Side chains at the interface of a nanobody and a Rubrobacter phosphatase domain

The target was a protein from Rubrobacter containing a phosphotyrosine protein phosphatase I domain. The site was a patch of helices and adjoining loops, and the binder was a nanobody.

Target sequence: MLFVCRANVCRSPMAEWMFNALAGEVGEGFQAQSAGVAAREGFDMAPRTRDVLHELGYPAGEHRSRSVSGEAFREADVVLTMSRRQSAALAERFGEERKVSTLAEFAGDFAEPDIADPYGMTIFHYRTAARRIDRCVRRVLERLSEGDYPRGD

Starting nanobody: QVQLQESGGGLVQPGGSLRLSCAASGRISSNSVVSWFRQAPGKEREFVATAMLKTGKTFYADSVQGRFTVSRDNAKNTVYLQMNSLKPEDTAVYYCAIRVLKRILSADMYWGQGTQVTVSS

The two are predicted to dock like this:
């Protein structure tokens, strides 16, 4: 599982840490990583990203931002982006469009496929994004536990 | 519905120790996540520690790393925060919170009422 946003310091680290915590809590062997379509390398998640993870009862350990590599993309069974634009960009760049979807659509929300970027905004914007990502990630994990996911091989 | 009650707060001199308790009204399930927060007057609530009960993993804020430890007593349905080498900056109301995962889609977050910790000379 690879979660992808723009910079890999807000939305995709939220999804990664939420997913891995939930998977561990239910005893499932699924694992996630995160990356950005336009990330600068080696930065920690935004302080407000860490704050909202903690507020929702998730751990927030060490994180280093990175761009989506060809290797990371190929190794992921499913790639979930924060926007349709990001999904389209990855599918065009790497070609395996069947394993690329937005997080929201994979979670069943086809009416609102994009999760707004909270970067540079208030804690309330971060909380809104975090609560939405939390709902989506929970539905994704439920779907994967039922064996309901696209296979890219 | 889970109810949480913190205890063990009080007044202590710098360098001292306190152990906070968080007692739950029901059994804390093995897949629960316990967190401690604190809030000083005029400041936002801040993270102190998390313990993931199923995996045994623990996480601490940088400001308390090496001084604070989270532990659990399964027999008493209680979680503890051991606070050593206390500093005036640790003065705050301390809250425990538990995220209980009943189903993947239905997790509930429960908060305690808080206990005051005052570190002053």

Residues were numbered sequentially along each chain, not by an antibody scheme. Every structure and binding effect here was computed rather than measured. Each mutant was made from the best design so far, the incumbent, and compared with it.

We began with aspartate in place of the binder's Thr55 and leucine in place of its Ile104. The predicted effect on binding was strongly detrimental. Thr55, in CDR2, had only grazed the target's Gly24, but Ile104, in CDR3, had packed against target Arg138, Leu141 and Glu142, its backbone hydrogen-bonded to Arg138. The mutant could not be docked reliably. Either the new charge or the altered branching might have been responsible.

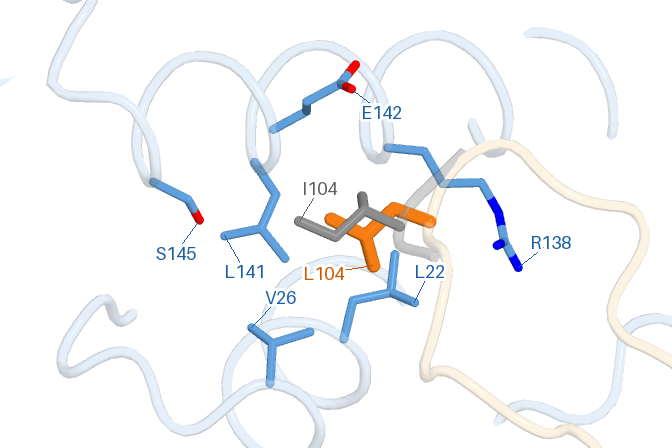
Leucine in place of Ile104 near target Arg138, Leu141 and Glu142, with the old side chain gray, the new one orange and target residues blue. Each close-up shows one of several predicted models, with close polar atoms joined by dashes; the description keeps to bonds found in a majority of the models.

The mutant with lysine in place of Met52 was predicted to bind the target far worse. This CDR2 methionine had rested on the target's Ala21 and Pro59, and with lysine no dependable pose emerged. Those nonpolar neighbors probably offered nothing to compensate a charge drawn out of water.

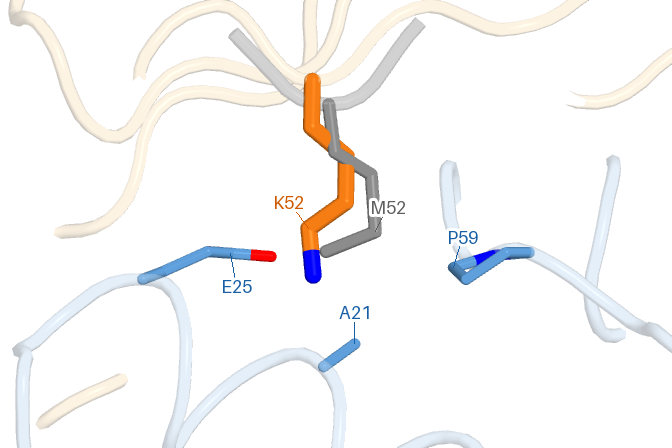
Lysine in place of Met52, laid onto the earlier design's pose, with target Ala21, Glu25 and Pro59.

Binding was evaluated for tryptophan in place of Met109, which hurt it badly in the prediction. The CDR3 methionine had lain against target Leu56 and Gly57, whereas the mutant's placement was uncertain. A broad, rigid ring may not have fitted where a flexible chain did.

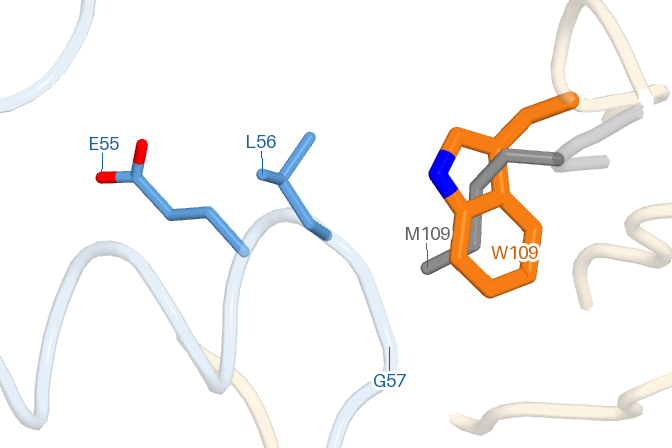
Tryptophan in place of Met109, with target Glu55, Leu56 and Gly57.

With leucine in place of Ala107, the expected strength of binding shrank sharply. The CDR3 alanine had just brushed the target's Arg138, and the mutant found no convincing pose. Slight contact evidently need not mean spare room for a larger hydrophobic group.

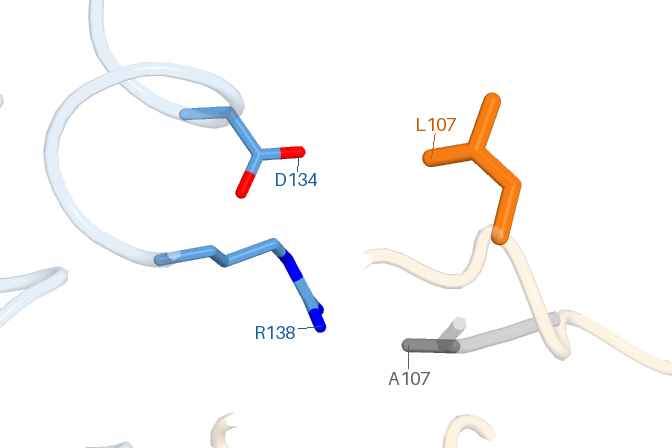
Leucine in place of Ala107, with target Asp134 and Arg138.

For the binder carrying tyrosine in place of Leu101, the modelled association was heavily disfavored relative to the incumbent. Leu101, also in CDR3, had packed on target Leu22 and Glu25. No trustworthy complex was obtained with tyrosine, perhaps because its ring fitted that space poorly.

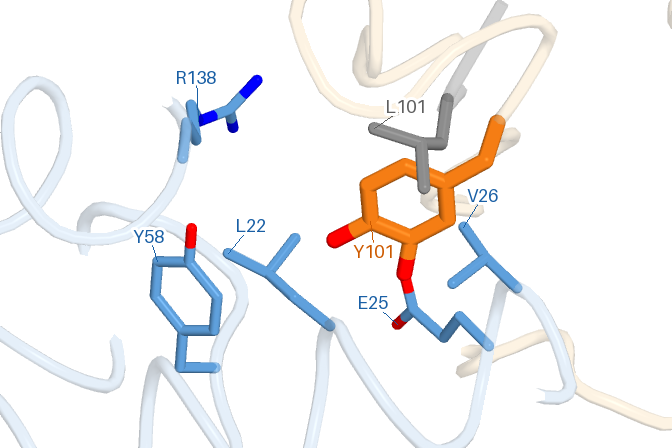
Tyrosine in place of Leu101, with target Leu22, Glu25, Val26 and Tyr58.

Next came asparagine in place of Arg99 and phenylalanine in place of Leu105, both in CDR3. The computed effect was very unfavorable. Arg99 had formed a salt bridge with target Glu25, hydrogen-bonded to the backbone of Leu56 and Gly57, and packed on Gly57 and Tyr58. Leu105 had covered target Arg138, Arg139 and Glu142. The mutant had no reliable pose. Asparagine lacks arginine's reach and charge, but the phenylalanine could also have contributed.

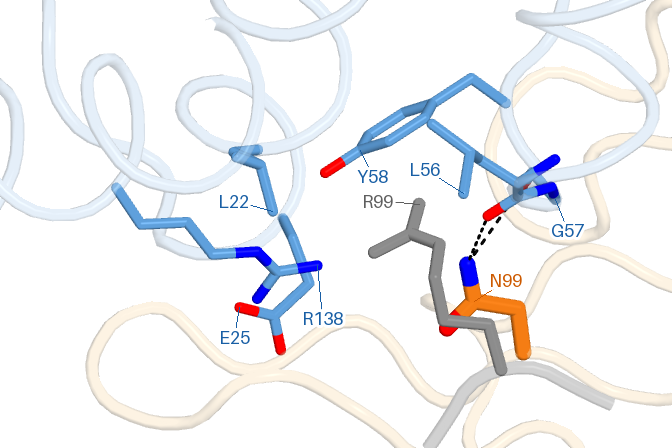
Asparagine in place of Arg99, with target Glu25, Leu56, Gly57 and Tyr58.

The mutant with lysine in place of Asn31 and tyrosine in place of Ser35, both in CDR1, was expected to bind much worse. Asn31 had packed on the target's Glu25, while Ser35 had made no steady contact. How the mutant would dock was unresolved. Tyrosine might have crowded the nanobody's own side chains, though the contacts did not single out a cause.

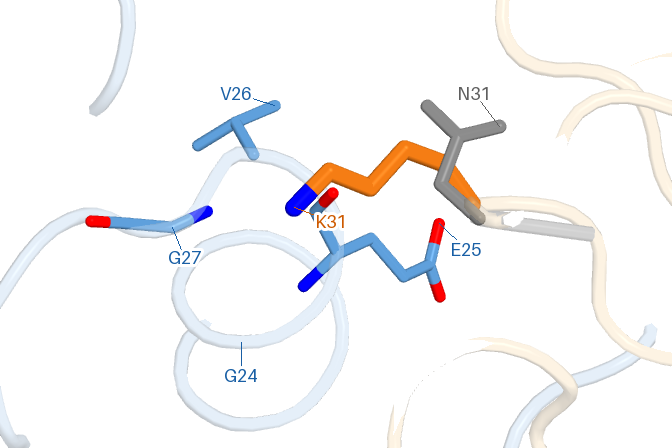
Lysine in place of Asn31, laid onto the earlier design's pose, with target Gly24, Glu25, Val26 and Gly27.

We then looked at lysine in place of Arg99, which hurt predicted binding. Lysine kept the packing on target Gly57 and Tyr58 and the hydrogen bond to the Leu56 backbone, and like arginine it sat near the positive Arg138. But the salt bridge to Glu25 and the hydrogen bond to Gly57 were gone. Charge alone seemed insufficient: arginine's flat, forked tip can engage several partners in a way that lysine's amine apparently could not.

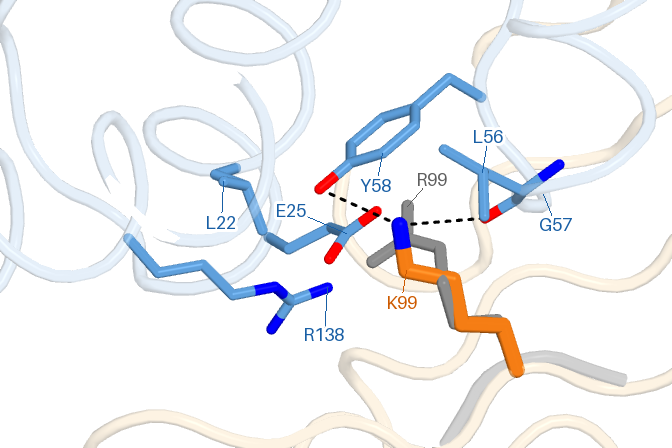
Lysine in place of Arg99, with target Glu25, Leu56, Gly57, Tyr58 and Arg138.

With arginine in place of both Asn31 and Lys54, the predicted strength of binding grew. Both original residues had packed on the target's Glu25. Arg31 lay on target Val26 instead, while Arg54, in CDR2, kept its packing and added a hydrogen bond to the Glu25 backbone. Arginine's length and hydrogen-bond donors plausibly suited this helix end, although neither mutation could be credited alone. This mutant became the incumbent.

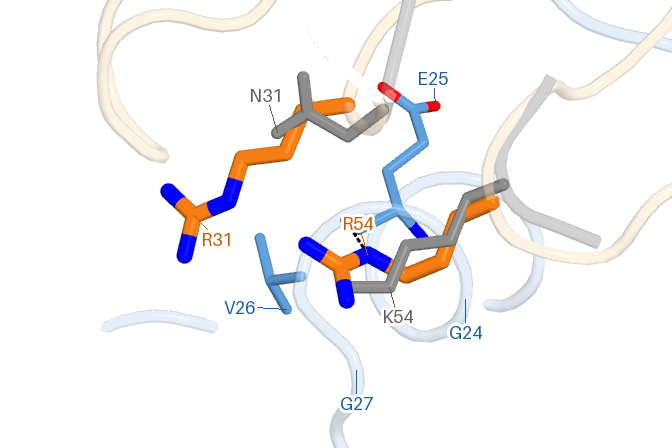
Arginines in place of Asn31 and Lys54, with target Gly24, Glu25, Val26 and Gly27.

For the binder carrying lysine in place of Met52 and glutamate in place of Ser106, the computed association was strongly disfavored. Met52 had packed on target Ala21 and Pro59, and Ser106, in CDR3, had scarcely reached Arg138. The mutant could not be placed with confidence. Lysine alone had done similar damage earlier, so this said little about the glutamate.

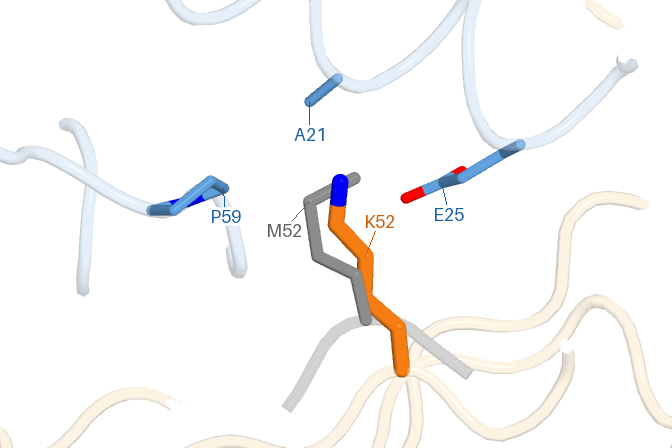
Lysine in place of Met52, with target Ala21, Glu25 and Pro59.

The predicted effect of lysine in place of Arg54, together with valine in place of Leu101, was severely detrimental. The restored lysine made no steady contact, giving up arginine's hold on target Glu25. Valine touched Glu25 and Val26 but not Leu22, and the binder's Thr55 left target Gly24. The binder gained a salt bridge from Glu44 to target Arg127 and a hydrogen bond from its Ala107 backbone to Arg138, but these apparently did not make up for the losses.

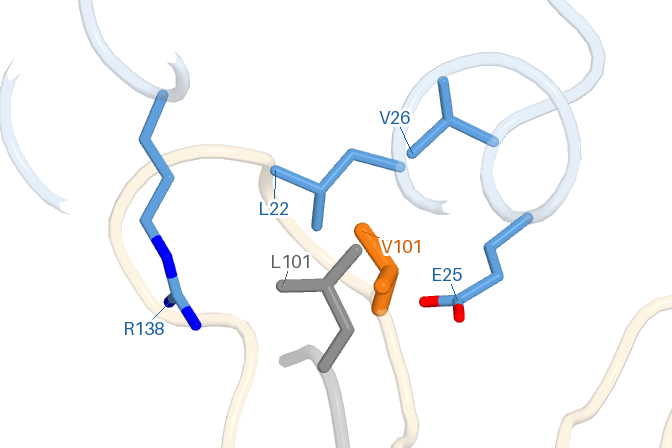
Valine in place of Leu101, with target Leu22, Glu25, Val26 and Arg138.

The mutant with tyrosine in place of Arg54 and glutamine in place of Arg99 bound far worse in the prediction. Both arginines had engaged the target's Glu25, one at its backbone and one by a salt bridge, and without them no credible pose was found. Glutamine can donate hydrogen bonds but has no charge to pair with glutamate, which may have been part of the loss.

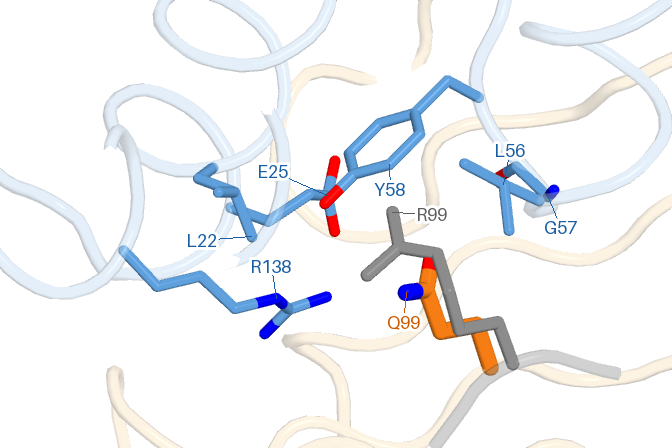
Glutamine in place of Arg99, with target Glu25, Leu56, Gly57 and Tyr58.

Binding was evaluated for serine in place of Ala107, which helped in the model. Where alanine had merely skimmed the target's Arg138, serine hydrogen-bonded to it. Nearby, the binder's Ile104 gained contact with target Val26, while its Leu101 lost Leu22. Given the earlier leucine result, this position seemed to suit a small side chain, ideally one able to accept a hydrogen bond. The serine mutant took over as incumbent.

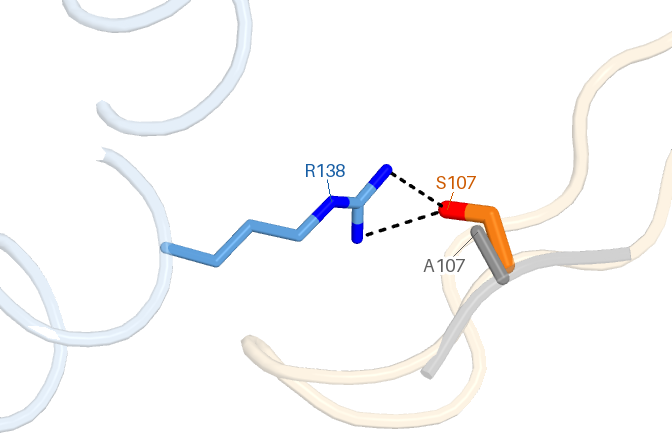
Serine in place of Ala107, with target Arg138.

With tyrosine in place of Arg54 and isoleucine in place of Arg99, the expected strength of binding fell steeply. In this incumbent Arg54 had lain along target Glu25, Val26 and Gly27. Tyrosine kept only Glu25, with packing and a hydrogen bond from its own backbone. Isoleucine touched just Gly57, surrendering the salt bridge and hydrogen bonds of Arg99. The binder's Arg31, Met52 and Leu53 picked up contacts with Glu25, while Val33 lost it and Ile104 lost Glu142. The new contacts seemed a poor substitute for the arginines.

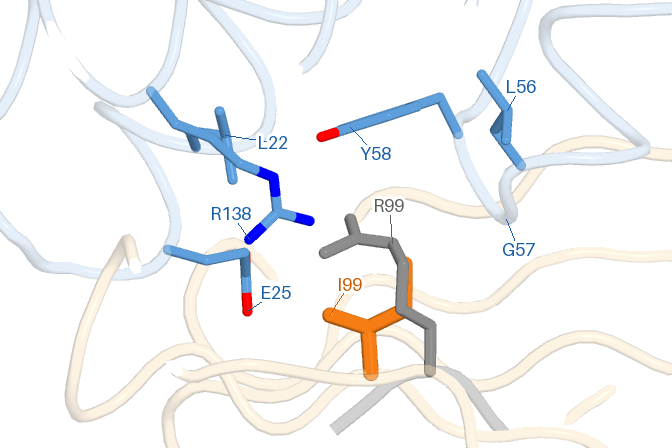
Isoleucine in place of Arg99, with target Glu25, Leu56, Gly57 and Tyr58.

For the binder carrying arginine in place of Thr55 and tryptophan in place of Ser106, the predicted association was greatly disfavored. Arg55 kept threonine's contact with target Gly24 and added a salt bridge to Glu25, plus hydrogen bonds involving Ala21 and Glu25. Trp106 spread over target Leu22, Glu25, Val26 and Arg138, where serine had hardly made contact. But the pose shifted. Although the binder gained contacts elsewhere, its Val33, Phe37 and Phe59 lost target Glu25, His54 and Trp17, respectively. The added bulk may have displaced a better overall fit.

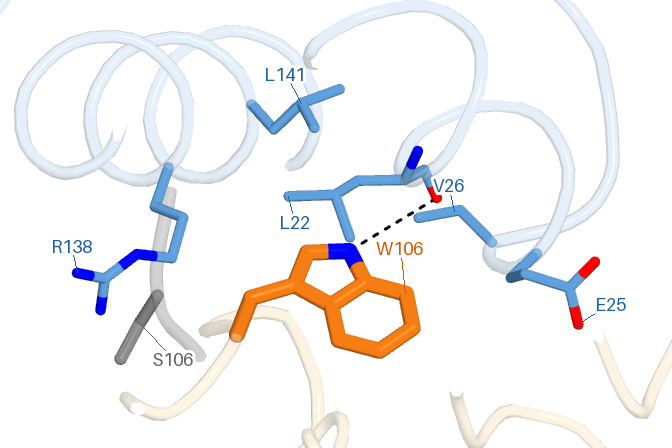
Tryptophan in place of Ser106, with the old binder laid onto the new pose, beside target Leu22, Glu25, Val26 and Arg138.

The best design overall therefore carried Arg31, Arg54 and Ser107. It had a confidently modelled interface and was predicted to bind far better than the starting nanobody.

Final nanobody: QVQLQESGGGLVQPGGSLRLSCAASGRISSRSVVSWFRQAPGKEREFVATAMLRTGKTFYADSVQGRFTVSRDNAKNTVYLQMNSLKPEDTAVYYCAIRVLKRILSSDMYWGQGTQVTVSS

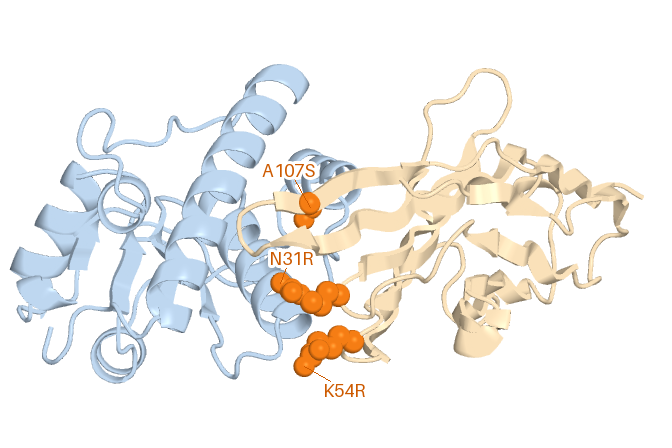
The whole final complex, with the target pale blue, the binder pale orange and side chains that differ from the start as orange spheres.

So what did this target want? The predictions favored arginine at binder position 99, linking target Glu25 to the backbone of Leu56 and Gly57. They favored arginines at 31 and 54, as a pair, along target Glu25 to Gly27, and a small hydrogen-bonding serine at 107 facing Arg138. They also favored keeping the binder's nonpolar side chains: Met52 on target Ala21 and Pro59, Met109 on Gly57, Ile104 and Leu105 on the helix bearing Arg138, and Leu101, though its final contacts were less clear. The binder's Phe37 and Phe47 on target His54, and Phe59 on Trp17, Pro59 and Gly61, completed the main packing but were never varied.

The predictions argued against lysine at binder positions 52 and 99, and against bulkier residues at 101, 107 and 109. More tentatively, since the mutations came in pairs, they disfavored removing the charge at 99 and enlarging 35, 55 or 106. Small additions that preserved the pose fared better than large ones that rearranged it.